Designing a nanobody against ribosomal silencing factor RsfS

The target is ribosomal silencing factor RsfS: MNLKQQLAAVTDIIEELKGEDIVTLKVLDQSADIEAIVIATGRSTQHTRGIANNVKIEAKRLGMKVVGIEGTETGHWILVDLAEVVVHVMSAKTREFYKLEKLWTGADEAEDSAPIKDNNA

The starting nanobody, numbered sequentially rather than by an antibody scheme, is: QLQLVESGGGLVQPGGSLRLSCEASGFSISSYYMGWYRQAPGKQRELVAFIPLERLIEYADSVKGRFTISRDNAKNTVYLQMNSLRPEDTAIYYCAAFDYSSPEPDYYWGKGTPVTVSS

Predicted structure:
Amino acid sequence: MNLKQQLAAVTDIIEELKGEDIVTLKVLDQSADIEAIVIATGRSTQHTRGIANNVKIEAKRLGMKVVGIEGTETGHWILVDLAEVVVHVMSAKTREFYKLEKLWTGADEAEDSAPIKDNNA
Amino acid sequence: QLQLVESGGGLVQPGGSLRLSCEASGFSISSYYMGWYRQAPGKQRELVAFIPLERLIEYADSVKGRFTISRDNAKNTVYLQMNSLRPEDTAIYYCAAFDYSSPEPDYYWGKGTPVTVSS
Repeated sequence: MNLKQQLAAVTDIIEELKGEDIVTLKVLDQSADIEAIVIATGRSTQHTRGIANNVKIEAKRLGMKVVGIEGTETGHWILVDLAEVVVHVMSAKTREFYKLEKLWTGADEAEDSAPIKDNNA
Repeated sequence: QLQLVESGGGLVQPGGSLRLSCEASGFSISSYYMGWYRQAPGKQRELVAFIPLERLIEYADSVKGRFTISRDNAKNTVYLQMNSLRPEDTAIYYCAAFDYSSPEPDYYWGKGTPVTVSS
């Protein structure tokens, strides 16, 4: 299963479980095994756990490597490690607070206008 | 009480290297997602490197291939090895622990260590 197929499969699973605001970021760092990041929002800690657990189960059934899962105890920010793909399932509050996808610049983000917050020292 | 103490910053020439350290006390770094942020004068604070798992590492595009984050659980310390430094890397570097274990998300921040890259 190539990267494109893996991302499509992960995204489809999250959508079927009504995960929200799905963002995919492609990682080009050759020093790491990770090829992409998927970020999705759950509406509650139970929903985040449901999404993350189903991603783990269905990814394994489809033949992707499941290395592990972290953060299920609290359910606010769960990581599903699929070796080449890392899935972040977060509550809306946690995702908004950390703003992780805004901090990565490898996605399709040049679509907006010029920066406005440039404050010269 | 939870503390993060950064060290290893300073003045370095372009092309040089620095190794930043972040020693945690009052908690185990293995229980938190850890990262490094930086803030240049007049800029927003940005994520540099993120190590939520020992083998699972994310870098900002601007530092990929030059910076390496690592952790030593026995020393309760996170490192940032910075190679091939450029003037654009000049910033205050902050260690952070991502406290997502409570219902209200938060950070534990260090006080920062300044890095200046100039000839």

All structures and binding outcomes here are computed predictions, not measurements.

Does the starting binder lose or gain affinity with Ile57 to Thr and Glu58 to Tyr, both in CDR2? It gains predicted affinity. Glu58 rests against the target's Ile37 and Trp104. Tyr58 keeps both, adds Ile34, Leu100 and Leu103, and hydrogen-bonds to His88 as the pose shifts. An aromatic ring with a polar tip probably suits this greasy pocket better than a charge does. Binder position 57 only grazes the target either way, though its share cannot be separated. This variant becomes the template, the best design so far, on which further substitutions are made.

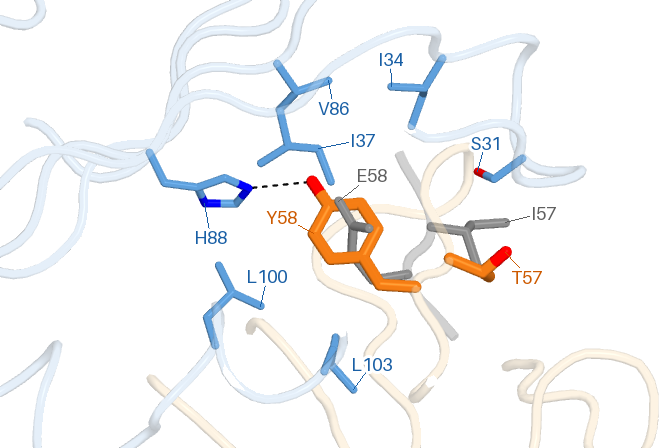
Glu58 to Tyr and Ile57 to Thr, with old side chains gray, new ones orange and target residues, including Ser31, Ile37 and His88, blue. Only one of the repeated predictions is pictured each time, with dashes for its possible hydrogen bonds; the description keeps to bonds found in a majority of the models.

True or false: relative to the template, Tyr58 to Trp with Tyr59 to Arg would favor binding? False; predicted binding is far worse. In a shifted pose, Trp58 retains only the target's Leu103 and Trp104 and lacks the hydrogen bond to His88. Arg59 replaces a glancing contact with a salt bridge to target Asp29. The larger ring may fit the pocket poorly, at a cost that a salt bridge cannot repay.

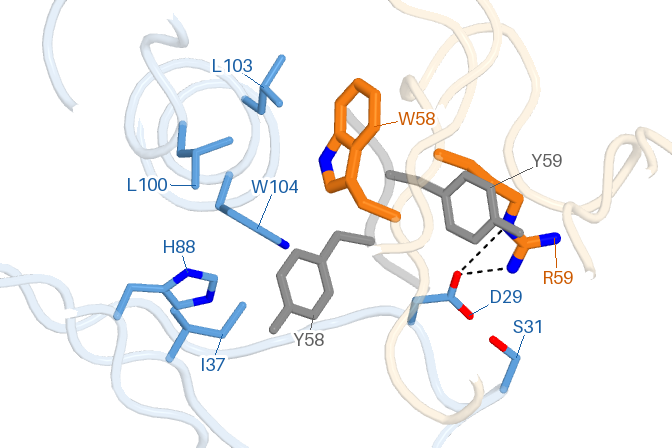
Tyr58 to Trp and Tyr59 to Arg, with target Asp29, His88, Leu103 and Trp104.

Is Tyr33 to Leu in CDR1, together with Tyr58 to Thr, bad news for binding? Yes, the prediction is very bad news. In the template, Tyr33 lies against the target's Trp77 and Leu79 and hydrogen-bonds to the Trp77 backbone, while Tyr58 fills its pocket. The variant yields no reliable bound structure, so its contacts are unknown, and neither substitution can be blamed alone.

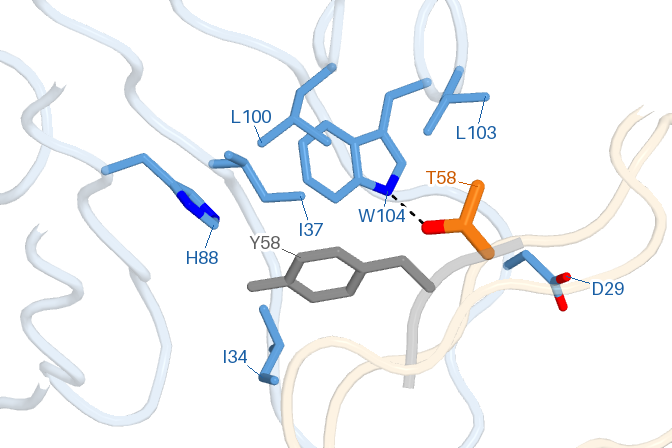
Tyr58 to Thr, with target Ile34, Ile37, His88 and Trp104.

Could Tyr33 to Ser alone weaken the interaction? Yes, it is predicted to weaken it greatly, and the binder cannot be placed with confidence. Serine keeps a hydroxyl, but it is probably too short to reach the backbone of target Trp77 and has no ring to cover that residue or Leu79. Binder Tyr33 thus matters even with Tyr58 intact.

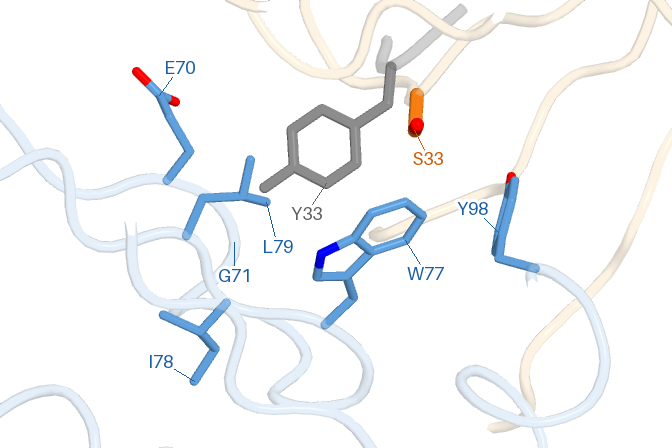
Tyr33 to Ser, with target Glu70, Trp77 and Leu79.

Does Tyr100 to Thr, in CDR3, lose or gain affinity? It gains modelled affinity, and Thr100 joins the template. Tyr100 leans on the target's Glu70 and Gly71, whereas threonine merely brushes Gly71, Glu73 and Thr74. Elsewhere, binder Phe98 picks up target Thr74 and His76, and binder Thr57 hydrogen-bonds to target Ser31, although some packing on target Leu79 is lost. A smaller side chain here may let its neighbors settle better.

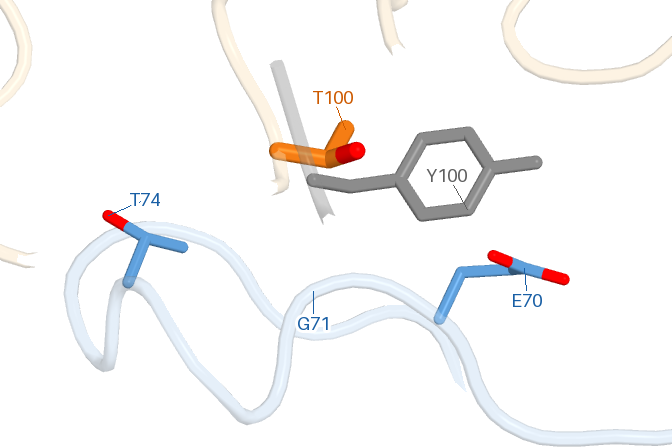
Tyr100 to Thr, with target Glu70, Gly71 and Thr74.

Is it true that Tyr107 to Arg with Tyr108 to Phe, both in CDR3, would favor binding? No; predicted binding is about the same, and the template stays. The pose shifts, and Arg107 loses tyrosine's hydrogen bond to target Thr94 but still lies against Phe97 and Tyr98. Arginine's long side chain can plausibly stand in for the ring. Binder position 108 goes from a faint contact to no steady one.

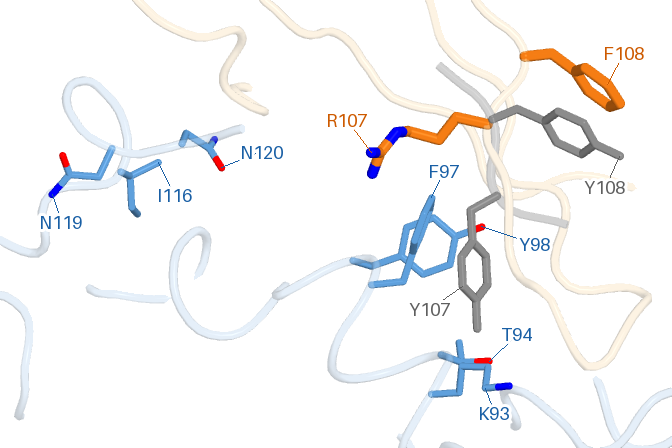
Tyr107 to Arg and Tyr108 to Phe, with target Thr94, Phe97 and Tyr98.

Is Asp106 to Gly, also in CDR3, bad news for the binder? Yes, computed binding is worse. Asp106 hardly meets the target, grazing only Asn119, while Gly106 makes a backbone hydrogen bond to target Tyr98 in a shifted pose. Other contacts come and go without clearly explaining the decline. One possibility is that glycine loosens the loop, making it costlier to order on binding.

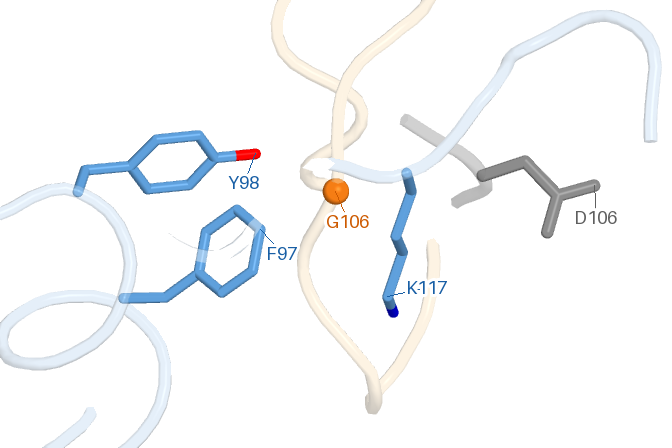
Asp106 to Gly, with the old binder laid onto the new pose beside target Phe97, Tyr98 and Lys117.

Could Leu56 to Tyr in CDR2, with Thr100 to Ala, weaken the interaction? Yes, the expected weakening is large. Leu56 nestles among the target's Ile34, Leu79 and Val86, while Thr100 makes little contact. No trustworthy pose emerges for the variant. Tyrosine may be too bulky for that aliphatic patch, but the alanine could also contribute.

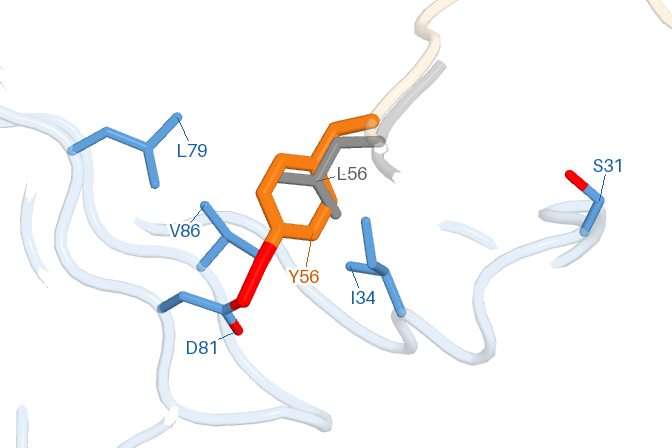
Leu56 to Tyr, with target Ile34, Leu79 and Val86.

Is affinity lost or gained with Tyr58 to Leu and, in CDR3, Phe98 to His? Much of the predicted affinity is lost. The pose shifts, and Leu58 reaches only the target's Ile37 and Trp104, with no bond to His88. His98 keeps target Trp77 and Tyr98 but gives up Thr74, His76 and Thr94. Both replacements cover less of the target, so either or both may be responsible.

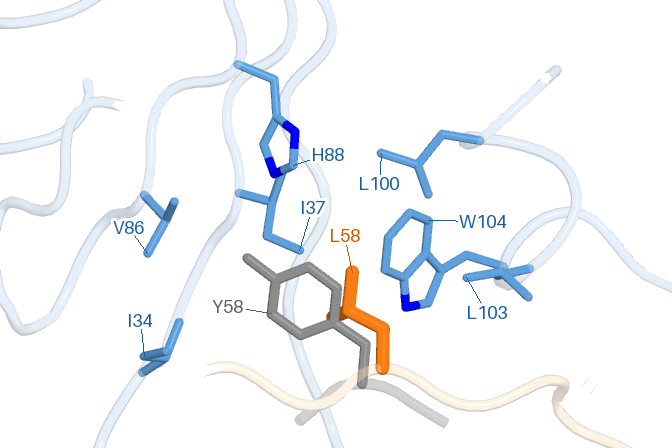
Tyr58 to Leu, with target Ile37, His88 and Trp104.

True or false: Thr57 to His with Tyr58 to Val would favor binding? False; it strongly disfavors modelled binding. In the template, Thr57 hydrogen-bonds to target Ser31 through both backbone and side chain. Histidine may disturb that close fit, and valine seems too short to span the pocket from target Ile37 to Leu103. With no dependable structure for the variant, both ideas remain inferences.

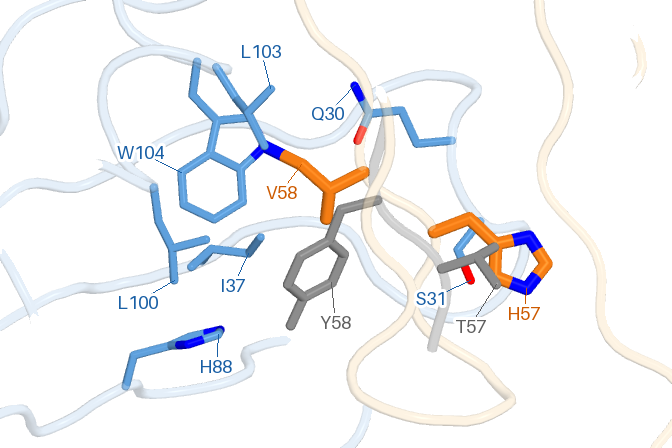
Tyr58 to Val and Thr57 to His, with target Ser31, Ile37, His88 and Leu103.

Is Tyr107 to Phe bad news for binding? It is predicted to be neither good nor bad, so the template keeps tyrosine. Removing the hydroxyl removes the hydrogen bond to target Thr94, but the ring still meets Phe97 and Tyr98 as the pose adjusts. Like the variant with arginine here, this suggests that the hydrogen bond is dispensable.

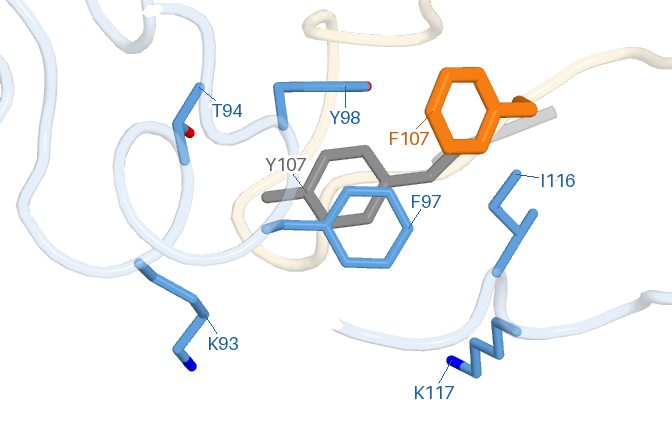
Tyr107 to Phe, with target Thr94, Phe97 and Tyr98.

Could Phe50 to Tyr, in CDR2, weaken the interaction? Yes, predicted binding falls sharply. Both rings sit against the target's Trp77 and Leu100, so the local contacts do not explain the fall. Elsewhere, binder Tyr37 and Thr57 lose their hydrogen bonds to target Tyr98 and Ser31, and binder Leu47 leaves target Leu100. Perhaps the added hydroxyl is buried without a partner or crowds a tight spot.

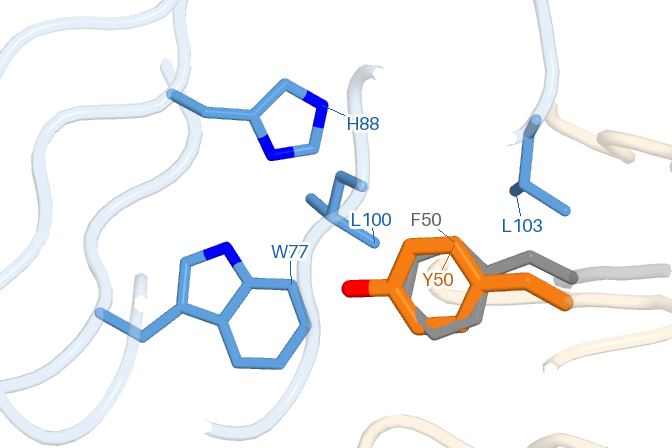
Phe50 to Tyr, with target Trp77, His88, Leu100 and Leu103.

Does the template lose or gain affinity with Thr100 to Arg and Tyr107 to Pro? It loses computed affinity. Where threonine only skims the surface, Arg100 forms a salt bridge with target Glu70 and a backbone hydrogen bond to Thr74. In the shifted pose, however, Pro107 holds target Phe97 alone, losing Tyr98 and Thr94. Lost packing or proline's constraint on the backbone may outweigh the new bonds, though arginine could carry its own cost.

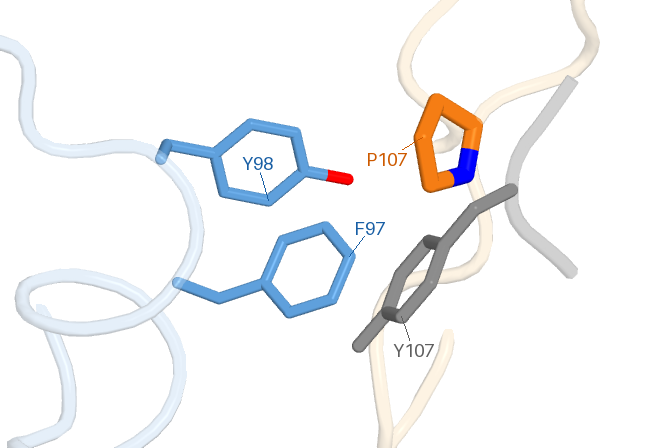
Tyr107 to Pro, with the old binder laid onto the new pose beside target Phe97 and Tyr98.

Is it true that Tyr58 to Ile, on its own, would favor binding? No; predicted binding is far worse, and no convincing complex forms. Isoleucine is hydrophobic, but it lacks tyrosine's flat ring, its reach and the hydroxyl that bonds to target His88. This variant isolates binder position 58 and suggests that greasiness alone does not satisfy the pocket.

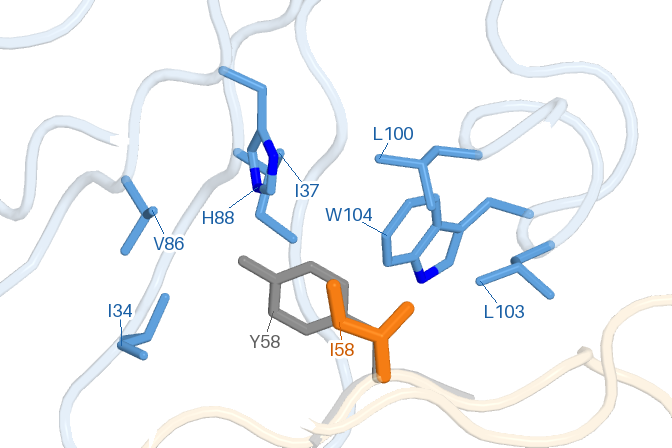
Tyr58 to Ile, with target Ile37, His88, Leu100 and Trp104.

Is Tyr58 to Ile bad news when Thr100 to Arg comes with it? Yes, expected binding is again far below the template's, and the pose remains uncertain. Arginine can reach target Glu70 in the variant with Pro107, but whatever it offers here does not appear to replace Tyr58's packing and hydrogen bond.

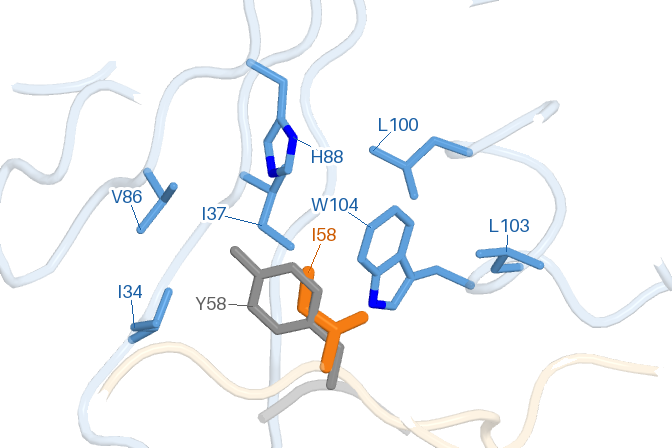
Tyr58 to Ile, with target Ile34, Val86, His88 and Leu103.

Could Leu53 to Asn with Leu56 to Ile, both in CDR2, weaken the interaction? That is unlikely; the pair is predicted to strengthen it, and both enter the template. Leu53 simply rests on target Glu70, whereas Asn53 also hydrogen-bonds to it, plausibly a better match for an acidic residue. Ile56 keeps leucine's contacts with target Ile34, Leu79 and Val86 and adds Asp81, while binder Phe98 lets go of target His76. Either substitution, or both, may supply the gain.

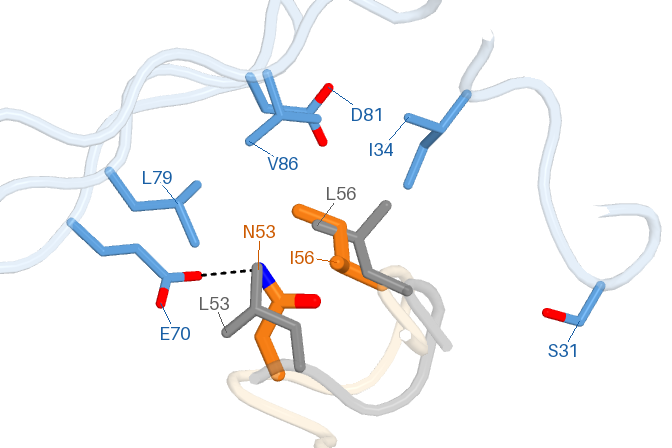
Leu56 to Ile and Leu53 to Asn, with target Ile34, Glu70, Leu79, Asp81 and Val86.

Does Tyr59 to Val, in CDR2, lose or gain affinity? Neither is predicted, and the template is unchanged. Tyr59 only brushes the target's Asp29, Ser31, Leu103 and Trp104. Val59 makes a backbone hydrogen bond to target Gln30, and some packing appears elsewhere, but added contacts need not raise the predicted affinity. This side chain seems peripheral.

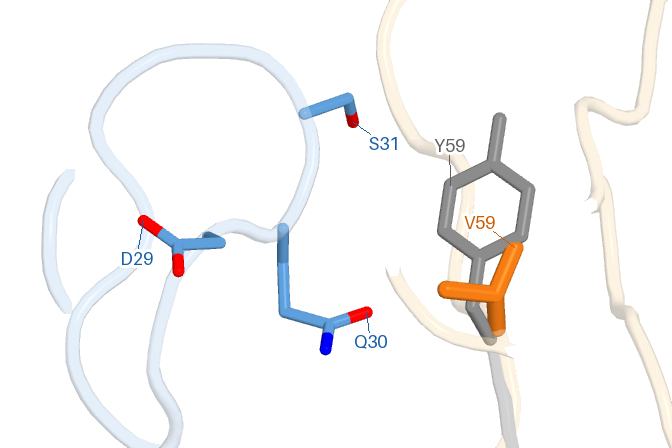
Tyr59 to Val, with target Asp29, Gln30 and Ser31.

The best design overall carries Leu53 to Asn, Leu56 to Ile, Ile57 to Thr, Glu58 to Tyr and Tyr100 to Thr. It is predicted to bind far better than the starting nanobody, with a confidently modelled interface.

Its sequence is: QLQLVESGGGLVQPGGSLRLSCEASGFSISSYYMGWYRQAPGKQRELVAFIPNERITYYADSVKGRFTISRDNAKNTVYLQMNSLRPEDTAIYYCAAFDTSSPEPDYYWGKGTPVTVSS

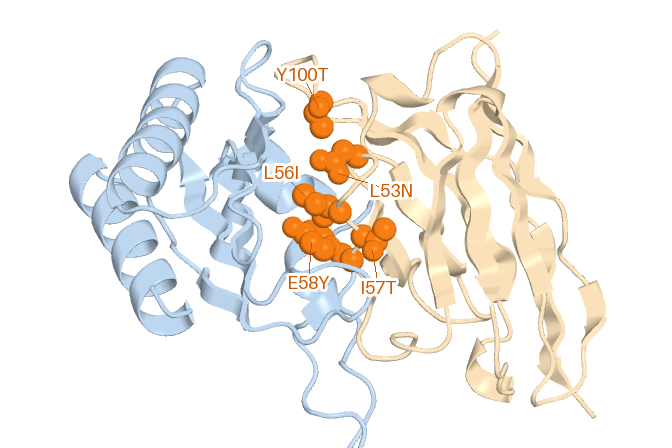
The whole final complex, with the target pale blue, the binder pale orange and side chains that differ from the start as orange spheres.

The predictions favor a binder built around a few well-fitted aromatic residues. Position 58 calls for tyrosine, which packs among the target's Ile37, Leu100, Leu103 and Trp104 and hydrogen-bonds to His88. Around target Trp77, they favor the binder's Tyr33, which also bonds to the backbone, and Phe50, with no added hydroxyl. Binder Phe98 spans target Trp77 and Tyr98, though it is never varied alone. Binder position 107 accepts tyrosine, phenylalanine or, in a paired substitution, arginine, all of which cover target Phe97 and Tyr98.

Around this core, the favored binder has an aliphatic residue at 56 against target Ile34, Leu79 and Val86, and small polar residues at 53 and 57 that bond to target Glu70 and Ser31. Threonine is predicted to do better than tyrosine at binder position 100. The binder's Arg55 and Glu104 form salt bridges with target Asp81 and Lys93, although their worth is untested.

The predictions argue against replacing the binder's Tyr58 with a larger ring or a shorter side chain, shrinking Tyr33, turning Phe50 into tyrosine or placing glycine at 106. Tyrosine at 56 and proline at 107 are also suspect, though each appears only in a pair. New salt bridges do not rescue the variants that give up aromatic packing, so that packing is the first thing to preserve.